The target was a fibronectin type-III domain-containing protein from Streptomyces.

Target sequence: MGSGVRTLRIAAVSAGLALTLGATAAPATAHTQRSTATTPARTAAAPAPTGLAYTYDAAGQTVTVTWNPQDPADTLTRNYRPGLCGPTPQDPCFIAPHVILGTSYSFKKAPGTAPAYIKIYAETATHTLTGSQTLTVTV

Starting antibody Fv, numbered sequentially along each chain: VH: QVQLQQWGAGLLKPSETLSLTCAVYGGSVSNQFWSWIRQPPGKGLEWIGEIYDSVSTAYNPSLKSRVTMSVDTSKNQFSLKVSSVTAADTAVYFCARRSYDTFAMDVWGKGTTVTVSS VL: QSVLTQPPSASGTPGQRVSISCSGSSSNIGAFPVWWYQQLPGTAPKLLIFDNNKRPSGVPDRFSGSKSGTSASLAISGLRSEDEADYYCAAFDLSRIAIVFGTGTKVTVL

Modelled complex:
Amino acid sequence: MGSGVRTLRIAAVSAGLALTLGATAAPATAHTQRSTATTPARTAAAPAPTGLAYTYDAAGQTVTVTWNPQDPADTLTRNYRPGLCGPTPQDPCFIAPHVILGTSYSFKKAPGTAPAYIKIYAETATHTLTGSQTLTVTV
Amino acid sequence: QVQLQQWGAGLLKPSETLSLTCAVYGGSVSNQFWSWIRQPPGKGLEWIGEIYDSVSTAYNPSLKSRVTMSVDTSKNQFSLKVSSVTAADTAVYFCARRSYDTFAMDVWGKGTTVTVSS
Amino acid sequence: QSVLTQPPSASGTPGQRVSISCSGSSSNIGAFPVWWYQQLPGTAPKLLIFDNNKRPSGVPDRFSGSKSGTSASLAISGLRSEDEADYYCAAFDLSRIAIVFGTGTKVTVL
């Protein structure tokens, strides 16, 4: 499990993380934009994370998942959590117990093993989770 | 520092619903992963599942259709229900916290013995 | 059927070293950290080892863990009578999307 997650006191093994400092919190400038493209959901849910992709480091047998940065207009997302889903992409996900402040997440995967199905959840201050589309990881 | 106290009915008939509650002391039930584990007499440990707040759960596939977990933030408690019990559900049931630091169940309740008879 | 296999028993005399194996697969131990739990008779399990080889505060350094490939091992050096307990390995299993426990090993101090 990755080190560098803000809430962890003792880092679990492996995986470098990009640390996103509090400077990524956008000021309230989103209140001046009346975009026709975005209306807050009725449930005050964060937007789903987008742009999921992965890379694989064969020497370390490490998958790194990345996603798009938080839109400056998104005032709801506070952090992210990874979900490991399966055995089908539609099945429930095991949500890892750490908080991601950046836009990457890494885990070990041996080549030739069954696909992994990954979601990234945006989490609000009220702990509402909004999941991405499912990323299929085959190595 | 976190301590768990658990309770529930210990004797059930087949087809009844097992219902167990775990109260959290020295911490909040919110923003934490809570697990249930059981152990049949003389046998090993079996993970039942876990819950994060009121909206996210993961259940062991071997039990999935019969298990429901919930969190009650007003009472600082979380709960397990297992429907349609049989003798195979006879076990000691433990509640536990799954830690952000170790990713393990690092705080455990003392267990509740549940017997399913006929 | 158990996903993680341990020997059913192990024994030693006081002061000796006892090792317990845990055999898994690429979907669990091969990919994810291993935990070890000690269960004294009549009690709840206690976390003994996390992240393959790390000890929580309060666990003596005579308990050590290791992992190689899809197998893990717990070693107890300087065996004491209070170490008589059941020991379980555990890991997340990606193919089941579940935490899985080993079959358990009863350690007896002779």
């Amino acid at each position: 499990m990755g080190s560098g997650v803000r809430t962890l006191r003792i880092a679990a093994v492996s995986a470098g993380l990009a640390l996103t400092l509090g400077a990524t919190a956008a000021p309230a400038t989103a209140h001046t934009q009346r975009s026709t493209a975005t209306t807050p959901a009725r449930t005050a849910a964060a937007p789903a994370p987008t742009g999921l992709a992965y890379t694989y480091d064969a020497a370390g047998q490490t998958v790194t998942v990345t996603w798009n940065p938080q839109d400056p207009a998104d005032t709801l997302t506070r952090n992210y959590r990874p979900g490991l889903c399966g055995p089908t992409p539609q099945d429930p996900c095991f949500i890892a117990p750490h908080v991601i402040l950046g836009t990457s997440y890494s885990f070990k995967k041996a080549p030739g093993t069954a696909p992994a199905y990954i979601k990234i959840y945006a989490e609000t201050a009220t702990h509402t989770l909004t999941g991405s589309q499912t990323l299929t990881v085959t190595v | 520092q976190v301590q768990l106290q658990q309770w529930g009915a210990g004797l059930l008939k087949p087809s009844e619903t097992l219902s167990l509650t775990c109260a959290v002391y020295g911490g909040s039930v919110s923003n934490q992963f809570w697990s249930w584990i059981r152990q049949p007499p003389g046998k090993g440990l079996e993970w039942i599942g876990e819950i994060y707040d009121s909206v996210s759960t993961a259940y062991n596939p071997s039990l999935k259709s019969r298990v429901t977990m919930s969190v009650d933030t007003s009472k600082n408690q979380f709960s397990l229900k297992v429907s349609s019990v049989t003798a195979a559900d006879t076990a000691v049931y433990f509640c536990a916290r799954r830690s952000y630091d170790t990713f393990a169940m690092d705080v455990w309740g003392k267990g509740t013995t549940v017997t399913v008879s006929s | 059927q158990s996903v993680l296999t341990q020997p059913p028993s192990a024994s030693g005399t006081p002061g000796q070293r006892v090792s317990i194996s845990c055999s898994g697969s690429s979907s669990n131990i091969g990919a994810f950290p291993v935990w070890w739990y000690q269960q004294l008779p009549g009690t709840a399990p206690k976390l003994l080892i996390f992240d393959n080889n790390k000890r929580p505060s309060g666990v003596p350094d005579r308990f050590s863990g290791s992992k190689s490939g899809t197998s893990a091992s717990l070693a107890i050096s300087g065996l004491r009578s209070e170490d008589e307990a059941d020991y379980y390995c555990a890991a997340f299993d990606l193919s089941r999307i579940a935490i899985v426990f080993g079959t358990g090993t009863k350690v007896t101090v002779l």

Every structure and binding effect described here was predicted by computation, not measured.

Trial 1 made two VL mutations, L to Y at position 94 and I to D at position 97. Both original residues rested on target L84, and I97 also met C85. The pair was predicted to be damaging. No reliable pose emerged, so the new contacts were unknown. A charge beside a nonpolar patch may have been costly, but its effect could not be separated from that of the tyrosine.

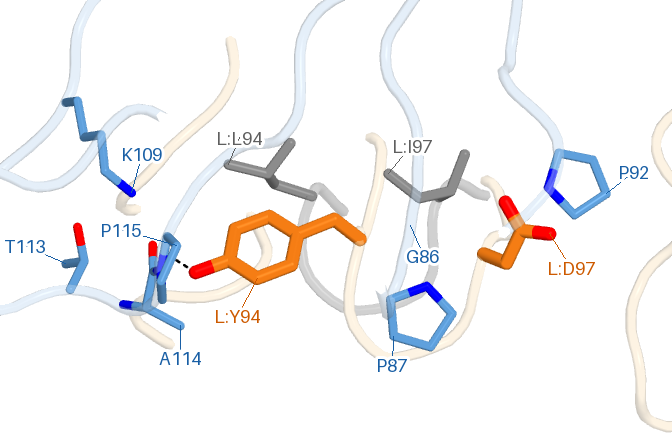
VL L to Y at position 94 and I to D at position 97 are shown with target G86, P87 and P92, with old side chains gray, new ones orange and target residues blue. Only one of the repeated predictions is pictured each time, with dashes for its possible hydrogen bonds; the text counts only contacts that most of the models share.

Trial 2 changed VH F to I at position 33 and D to Y at position 101. F33 lay against target I95, while D101 grazed target T7 and L8. The mutations were predicted to be tolerated, with no clear gain, so the starting design remained the baseline. I33 still met I95, and Y101 found no lasting partner. In a shifted pose, VH N31 and Y52 gained hydrogen bonds to the target. Isoleucine probably preserved the hydrophobic role of the ring.

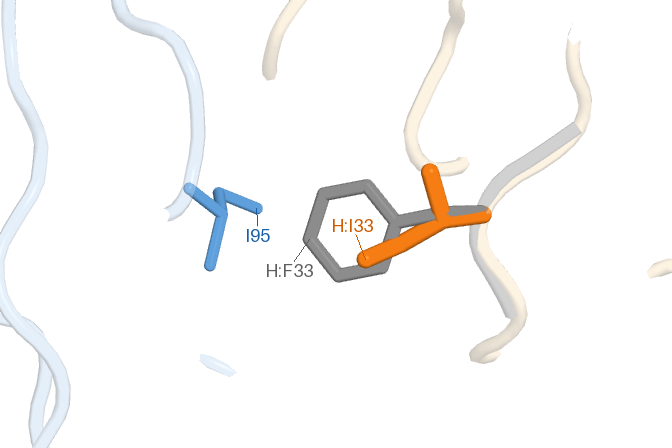
VH F to I at position 33 is shown beside target I95, with the old binder overlaid on the new pose.

Trial 3 combined VH S to N at position 56 with Y to R at position 100. The old residues only brushed target I95 and R81, respectively. Computed binding went up, and both mutations entered the baseline. The pose shifted, leaving N56 in faint contact with target Y121 and L129, while R100 lay against target H127 and hydrogen-bonded to it. This may have outweighed repulsion from nearby target R81, although neither mutation was tested alone.

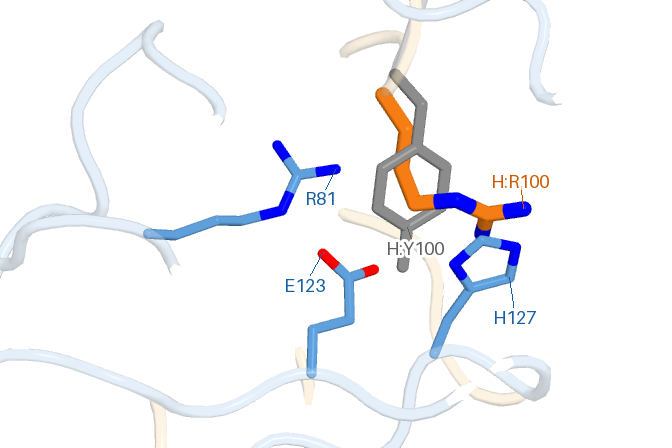
VH Y to R at position 100 is shown with target R81, E123 and H127, with the old binder overlaid on the new pose.

Trial 4 paired VH R to F at position 100 with VL I to M at position 97. The arginine bonded to target H127, and the isoleucine covered target L84 and C85. This variant was expected to be a weaker binder than the baseline. M97 kept both neighbors, and F100 pressed against target R81, E123 and H127 without a hydrogen bond. Losing that bond may have mattered, but VH F103 also left target H98, and VL L94 left target F107.

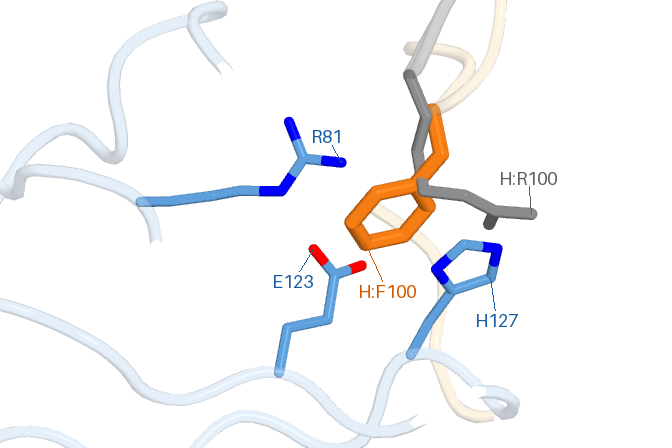
Target R81, E123 and H127 are drawn around VH R to F at position 100.

Trial 5 changed VL P to F at position 33, where proline had hardly reached target P97. The mutation was computed to be unfavorable. The new ring met target H98, and the binder moved. Perhaps the bulk disturbed the fit, or the loop needed proline's rigidity; the added contact did not itself explain the result.

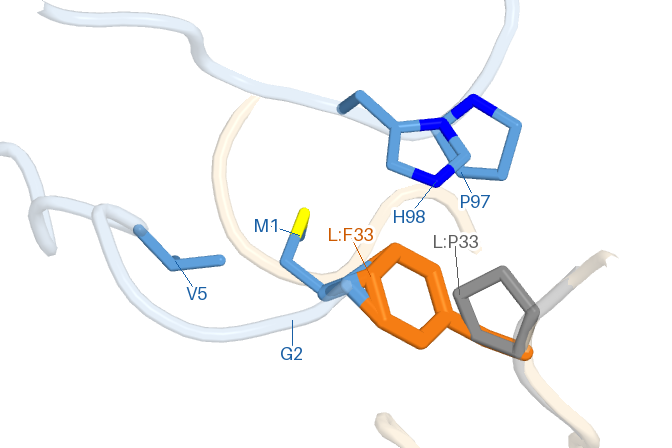
VL P to F at position 33 is shown with target P97 and H98, with the old binder overlaid on the new pose.

Trial 6 introduced VH N to K at position 31. The asparagine touched target H127 and hydrogen-bonded to the backbone of T126. This was predicted to strengthen binding and was carried forward. K31 stayed against H127 but bonded to target T128 instead, while VL I97 lost contact with target L84. Lysine's long carbon chain probably let it lie along the histidine while its amino group reached a new partner.

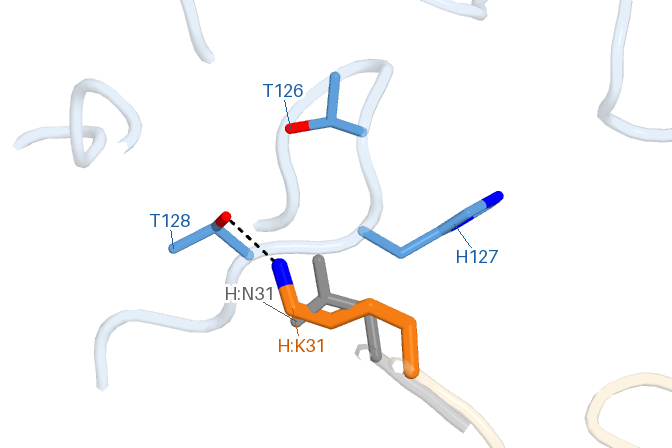
VH N to K at position 31 appears with target T126, H127 and T128.

Trial 7 tested VL F to T at position 92, whose ring spanned target L84 and F94. Computed binding went down. Threonine reached only F94, suggesting that it was too small to cover this hydrophobic patch. A new salt bridge from VH R100 to target E123 and the return of VL I97 to L84 evidently did not compensate.

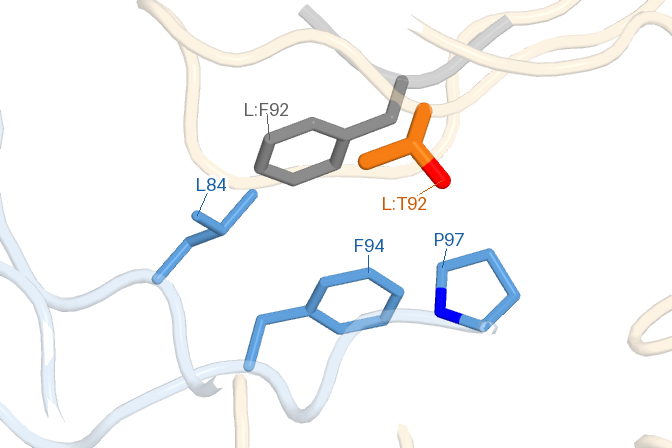
VL F to T at position 92 is shown with target L84, F94 and P97.

Trial 8 replaced the same ring over target L84 and F94, with VL F to I at position 92. The change was predicted to weaken binding. I92 touched target F94 and P97 but missed L84. Since polar and nonpolar replacements lost the same contact, the position seemed to need phenylalanine's reach and flat shape as well as its hydrophobicity.

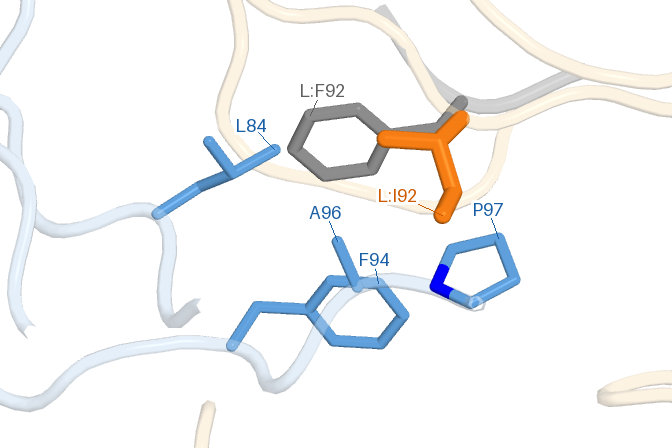
Target L84, F94, A96 and P97 are drawn with VL F to I at position 92.

Trial 9 changed VH Y to F at position 52. The tyrosine leaned on target L129 and hydrogen-bonded to the backbone of H127. A weaker binder was expected. F52 kept the L129 contact but lost the bond. Because the two side chains differ only by a hydroxyl, this comparison pointed fairly directly to the value of that group.

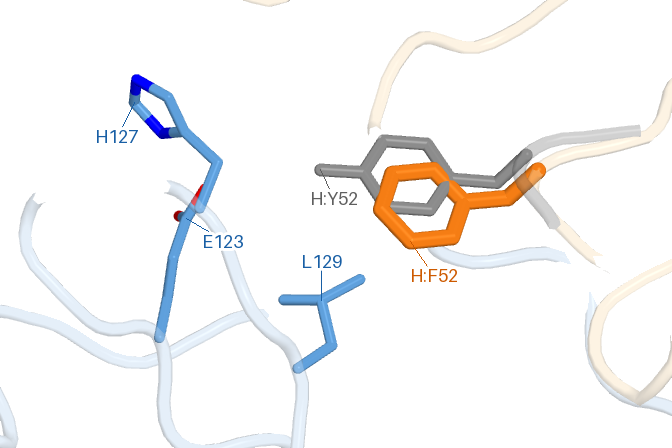
VH Y to F at position 52 appears beside target E123, H127 and L129.

Trial 10 combined VH Y to S at position 52 with VL I to R at position 97. Y52 engaged target H127 and L129, and I97 now sat against target C85 and G86. The combination was predicted to be severely damaging, and the binder could not be placed with confidence. Serine may have been too short to replace the ring, and arginine ill suited to a nonpolar site, but their shares were unknown.

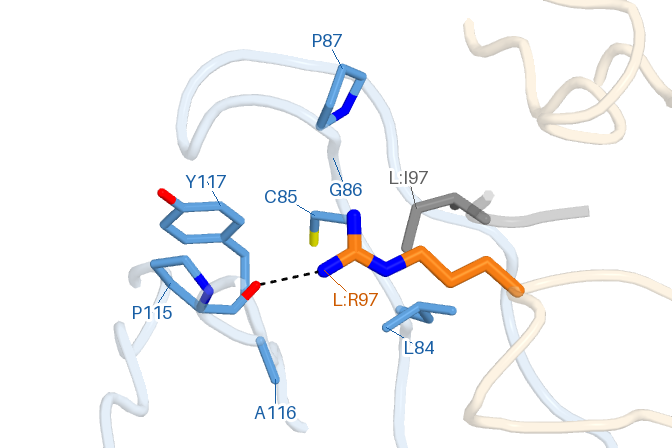
VL I to R at position 97 is shown with target L84, C85, G86 and P87.

Trial 11 made VH K to G at position 31, removing the side chain that met target H127 and bonded to T128. Computed binding fell. Glycine only skimmed H127 and made no bond to T128, supporting the inference that lysine's length and polar tip were useful here.

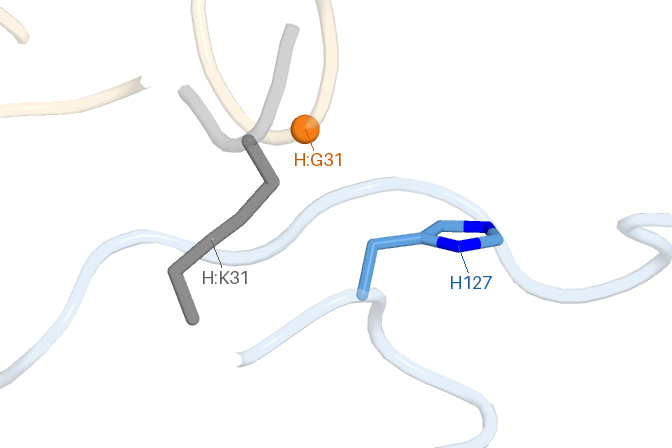
VH K to G at position 31 is shown beside target H127, with the old binder overlaid on the new pose.

Trial 12 joined VH K to Y at position 31 with VL I to K at position 97. K31 contacted target H127 and T128, and I97 contacted target C85 and G86. The variant was expected to be a much weaker binder, and it gave no dependable pose. As in trials 1 and 10, a charge at VL 97 was a plausible cause, though the loss of VH K31 could also have contributed.

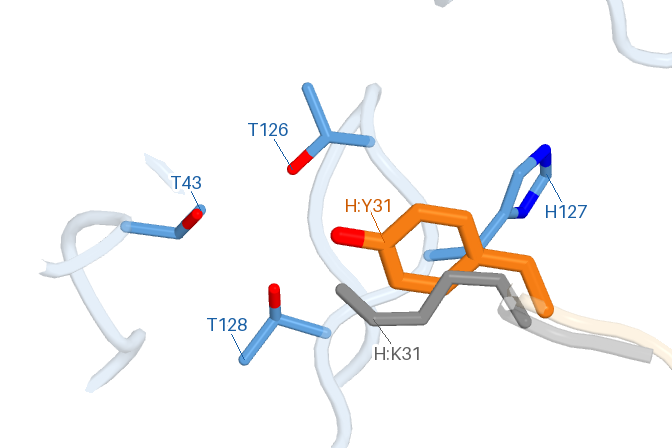
VH K to Y at position 31 is shown with target T126, H127 and T128, with the variant overlaid on the earlier pose.

Trial 13 changed only VL I to N at position 97, again next to target C85 and G86. This was computed to be unfavorable. The pose moved, and asparagine kept G86 but lost C85. With no second mutation involved and little change in size, this was the clearest sign that the site preferred a nonpolar side chain.

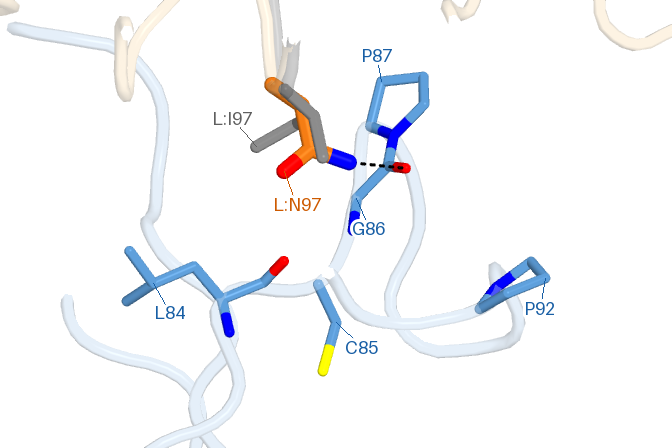
VL I to N at position 97 appears with target L84, C85, G86 and P87.

Trial 14 tested VL A to V at position 31, where alanine touched target K108. The mutation was predicted to weaken binding. Valine still touched K108, and VH K31 added close contact with target T128, so the contacts offered no explanation.

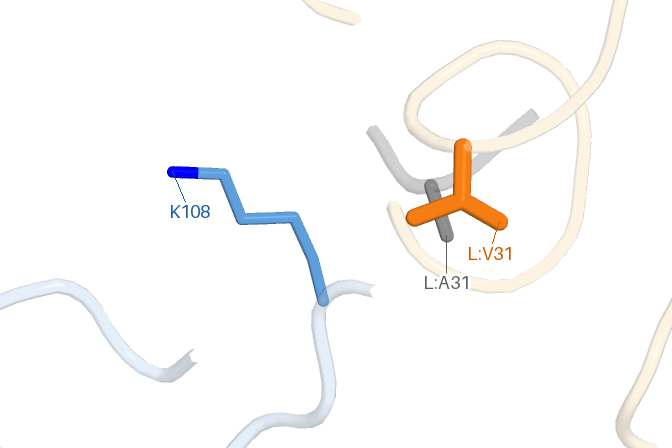
VL A to V at position 31 is drawn beside target K108.

Trial 15 paired VH F to N at position 33 with VL F to Y at position 32. These rings rested on target I95 and L84, respectively. Computed binding dropped sharply, and no trustworthy arrangement of the complex was found. Both mutations brought polar groups to hydrophobic contacts, where shedding water would probably be costly, but neither could be blamed individually.

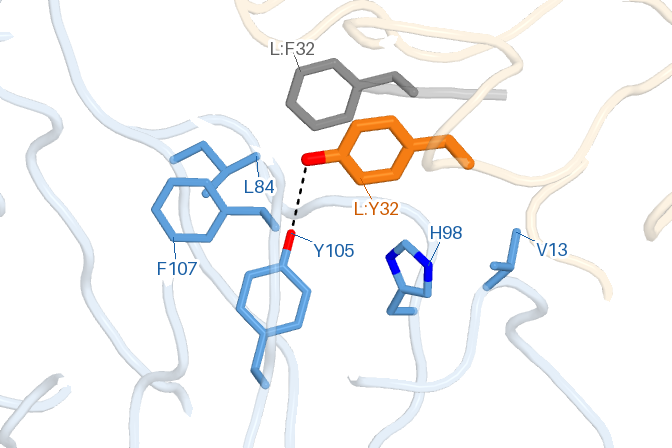
VL F to Y at position 32 is shown with target L84, H98, Y105 and F107.

Trial 16 made VH T to W at position 57 and R to T at position 100. T57 lightly touched target P92 and C93, while R100 lay against target R81 and H127 and bonded to the latter. Together they were computed to be strongly unfavorable. In an altered pose, W57 met P92, and VH F103 lost target H98. T100 bonded to R81 through its backbone and still touched H127, but without the hydrogen bond. That loss, tryptophan's bulk, or both may have been responsible.

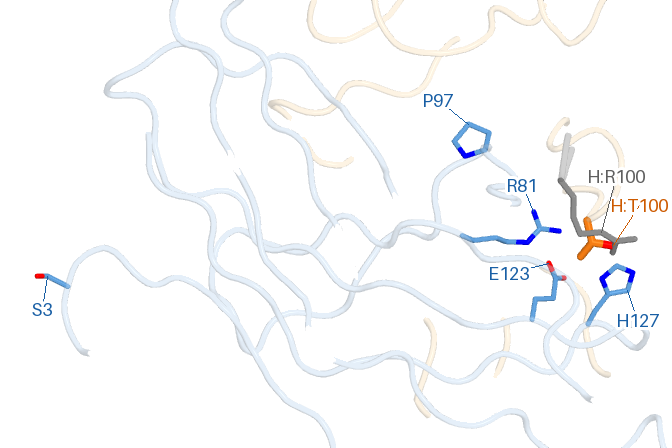
VH R to T at position 100 appears with target R81, P97, E123 and H127.

Trial 17 changed VH T to N at position 102, where threonine had no consistent contact with the target. The mutation was predicted to be highly advantageous and joined the baseline. N102 itself only grazed target P97, but VH R100 gained a salt bridge to target E123, and VH F103 reached target F94. Asparagine may therefore have acted by adjusting the loop around it. The salt bridge alone was no guarantee, since it had also appeared in trial 7.

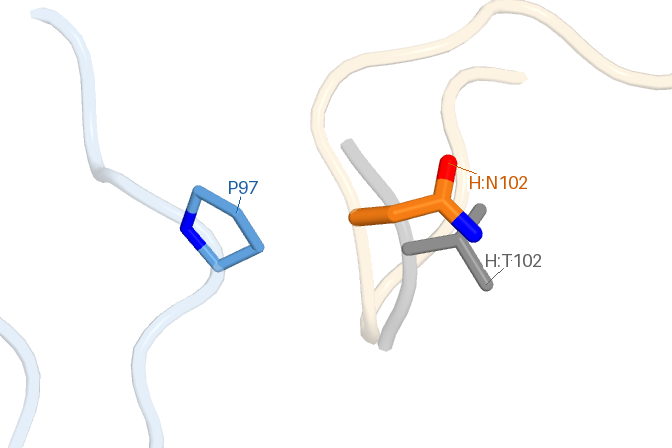
VH T to N at position 102 is shown beside target P97.

The best design thus carried four mutations, all in VH: N to K at position 31, S to N at position 56, Y to R at position 100 and T to N at position 102. It was expected to be a far stronger binder than the starting design, and its interface was modelled with confidence.

Final sequence: VH: QVQLQQWGAGLLKPSETLSLTCAVYGGSVSKQFWSWIRQPPGKGLEWIGEIYDSVNTAYNPSLKSRVTMSVDTSKNQFSLKVSSVTAADTAVYFCARRSRDNFAMDVWGKGTTVTVSS VL: QSVLTQPPSASGTPGQRVSISCSGSSSNIGAFPVWWYQQLPGTAPKLLIFDNNKRPSGVPDRFSGSKSGTSASLAISGLRSEDEADYYCAAFDLSRIAIVFGTGTKVTVL

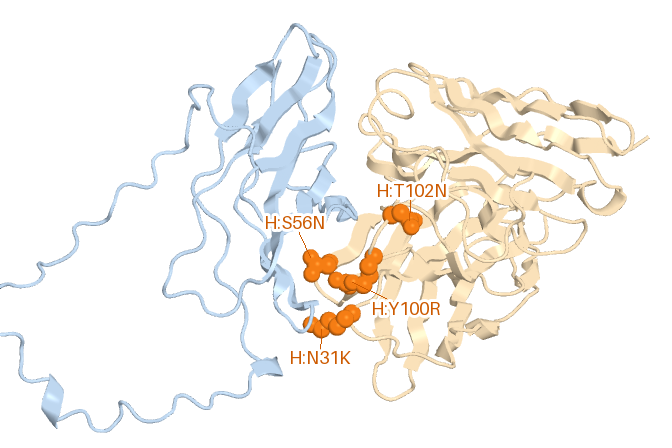
The whole final complex is shown with the target pale blue, the binder pale orange and side chains that differ from the start as orange spheres.

Overall, the predictions favored hydrophobic cover for target L84, C85, F94 and I95. This meant phenylalanine at VL 92, a nonpolar residue at VL 97, and phenylalanine or possibly isoleucine at VH 33, supported by VL F32, VL L94 and VH F103. Around target H127, they favored long side chains that could both pack and hydrogen-bond: VH K31, Y52 and probably R100, which also paired with target E123. Asparagine was favored at VH 102, apparently for its effect on its neighbors, while the separate value of VH N56 remained unknown.

The predictions argued against polar or charged residues at VL 97, smaller ones at VL 92, larger ones at VL 31 and 33, and giving up the hydrogen bonds to target H127 and T128.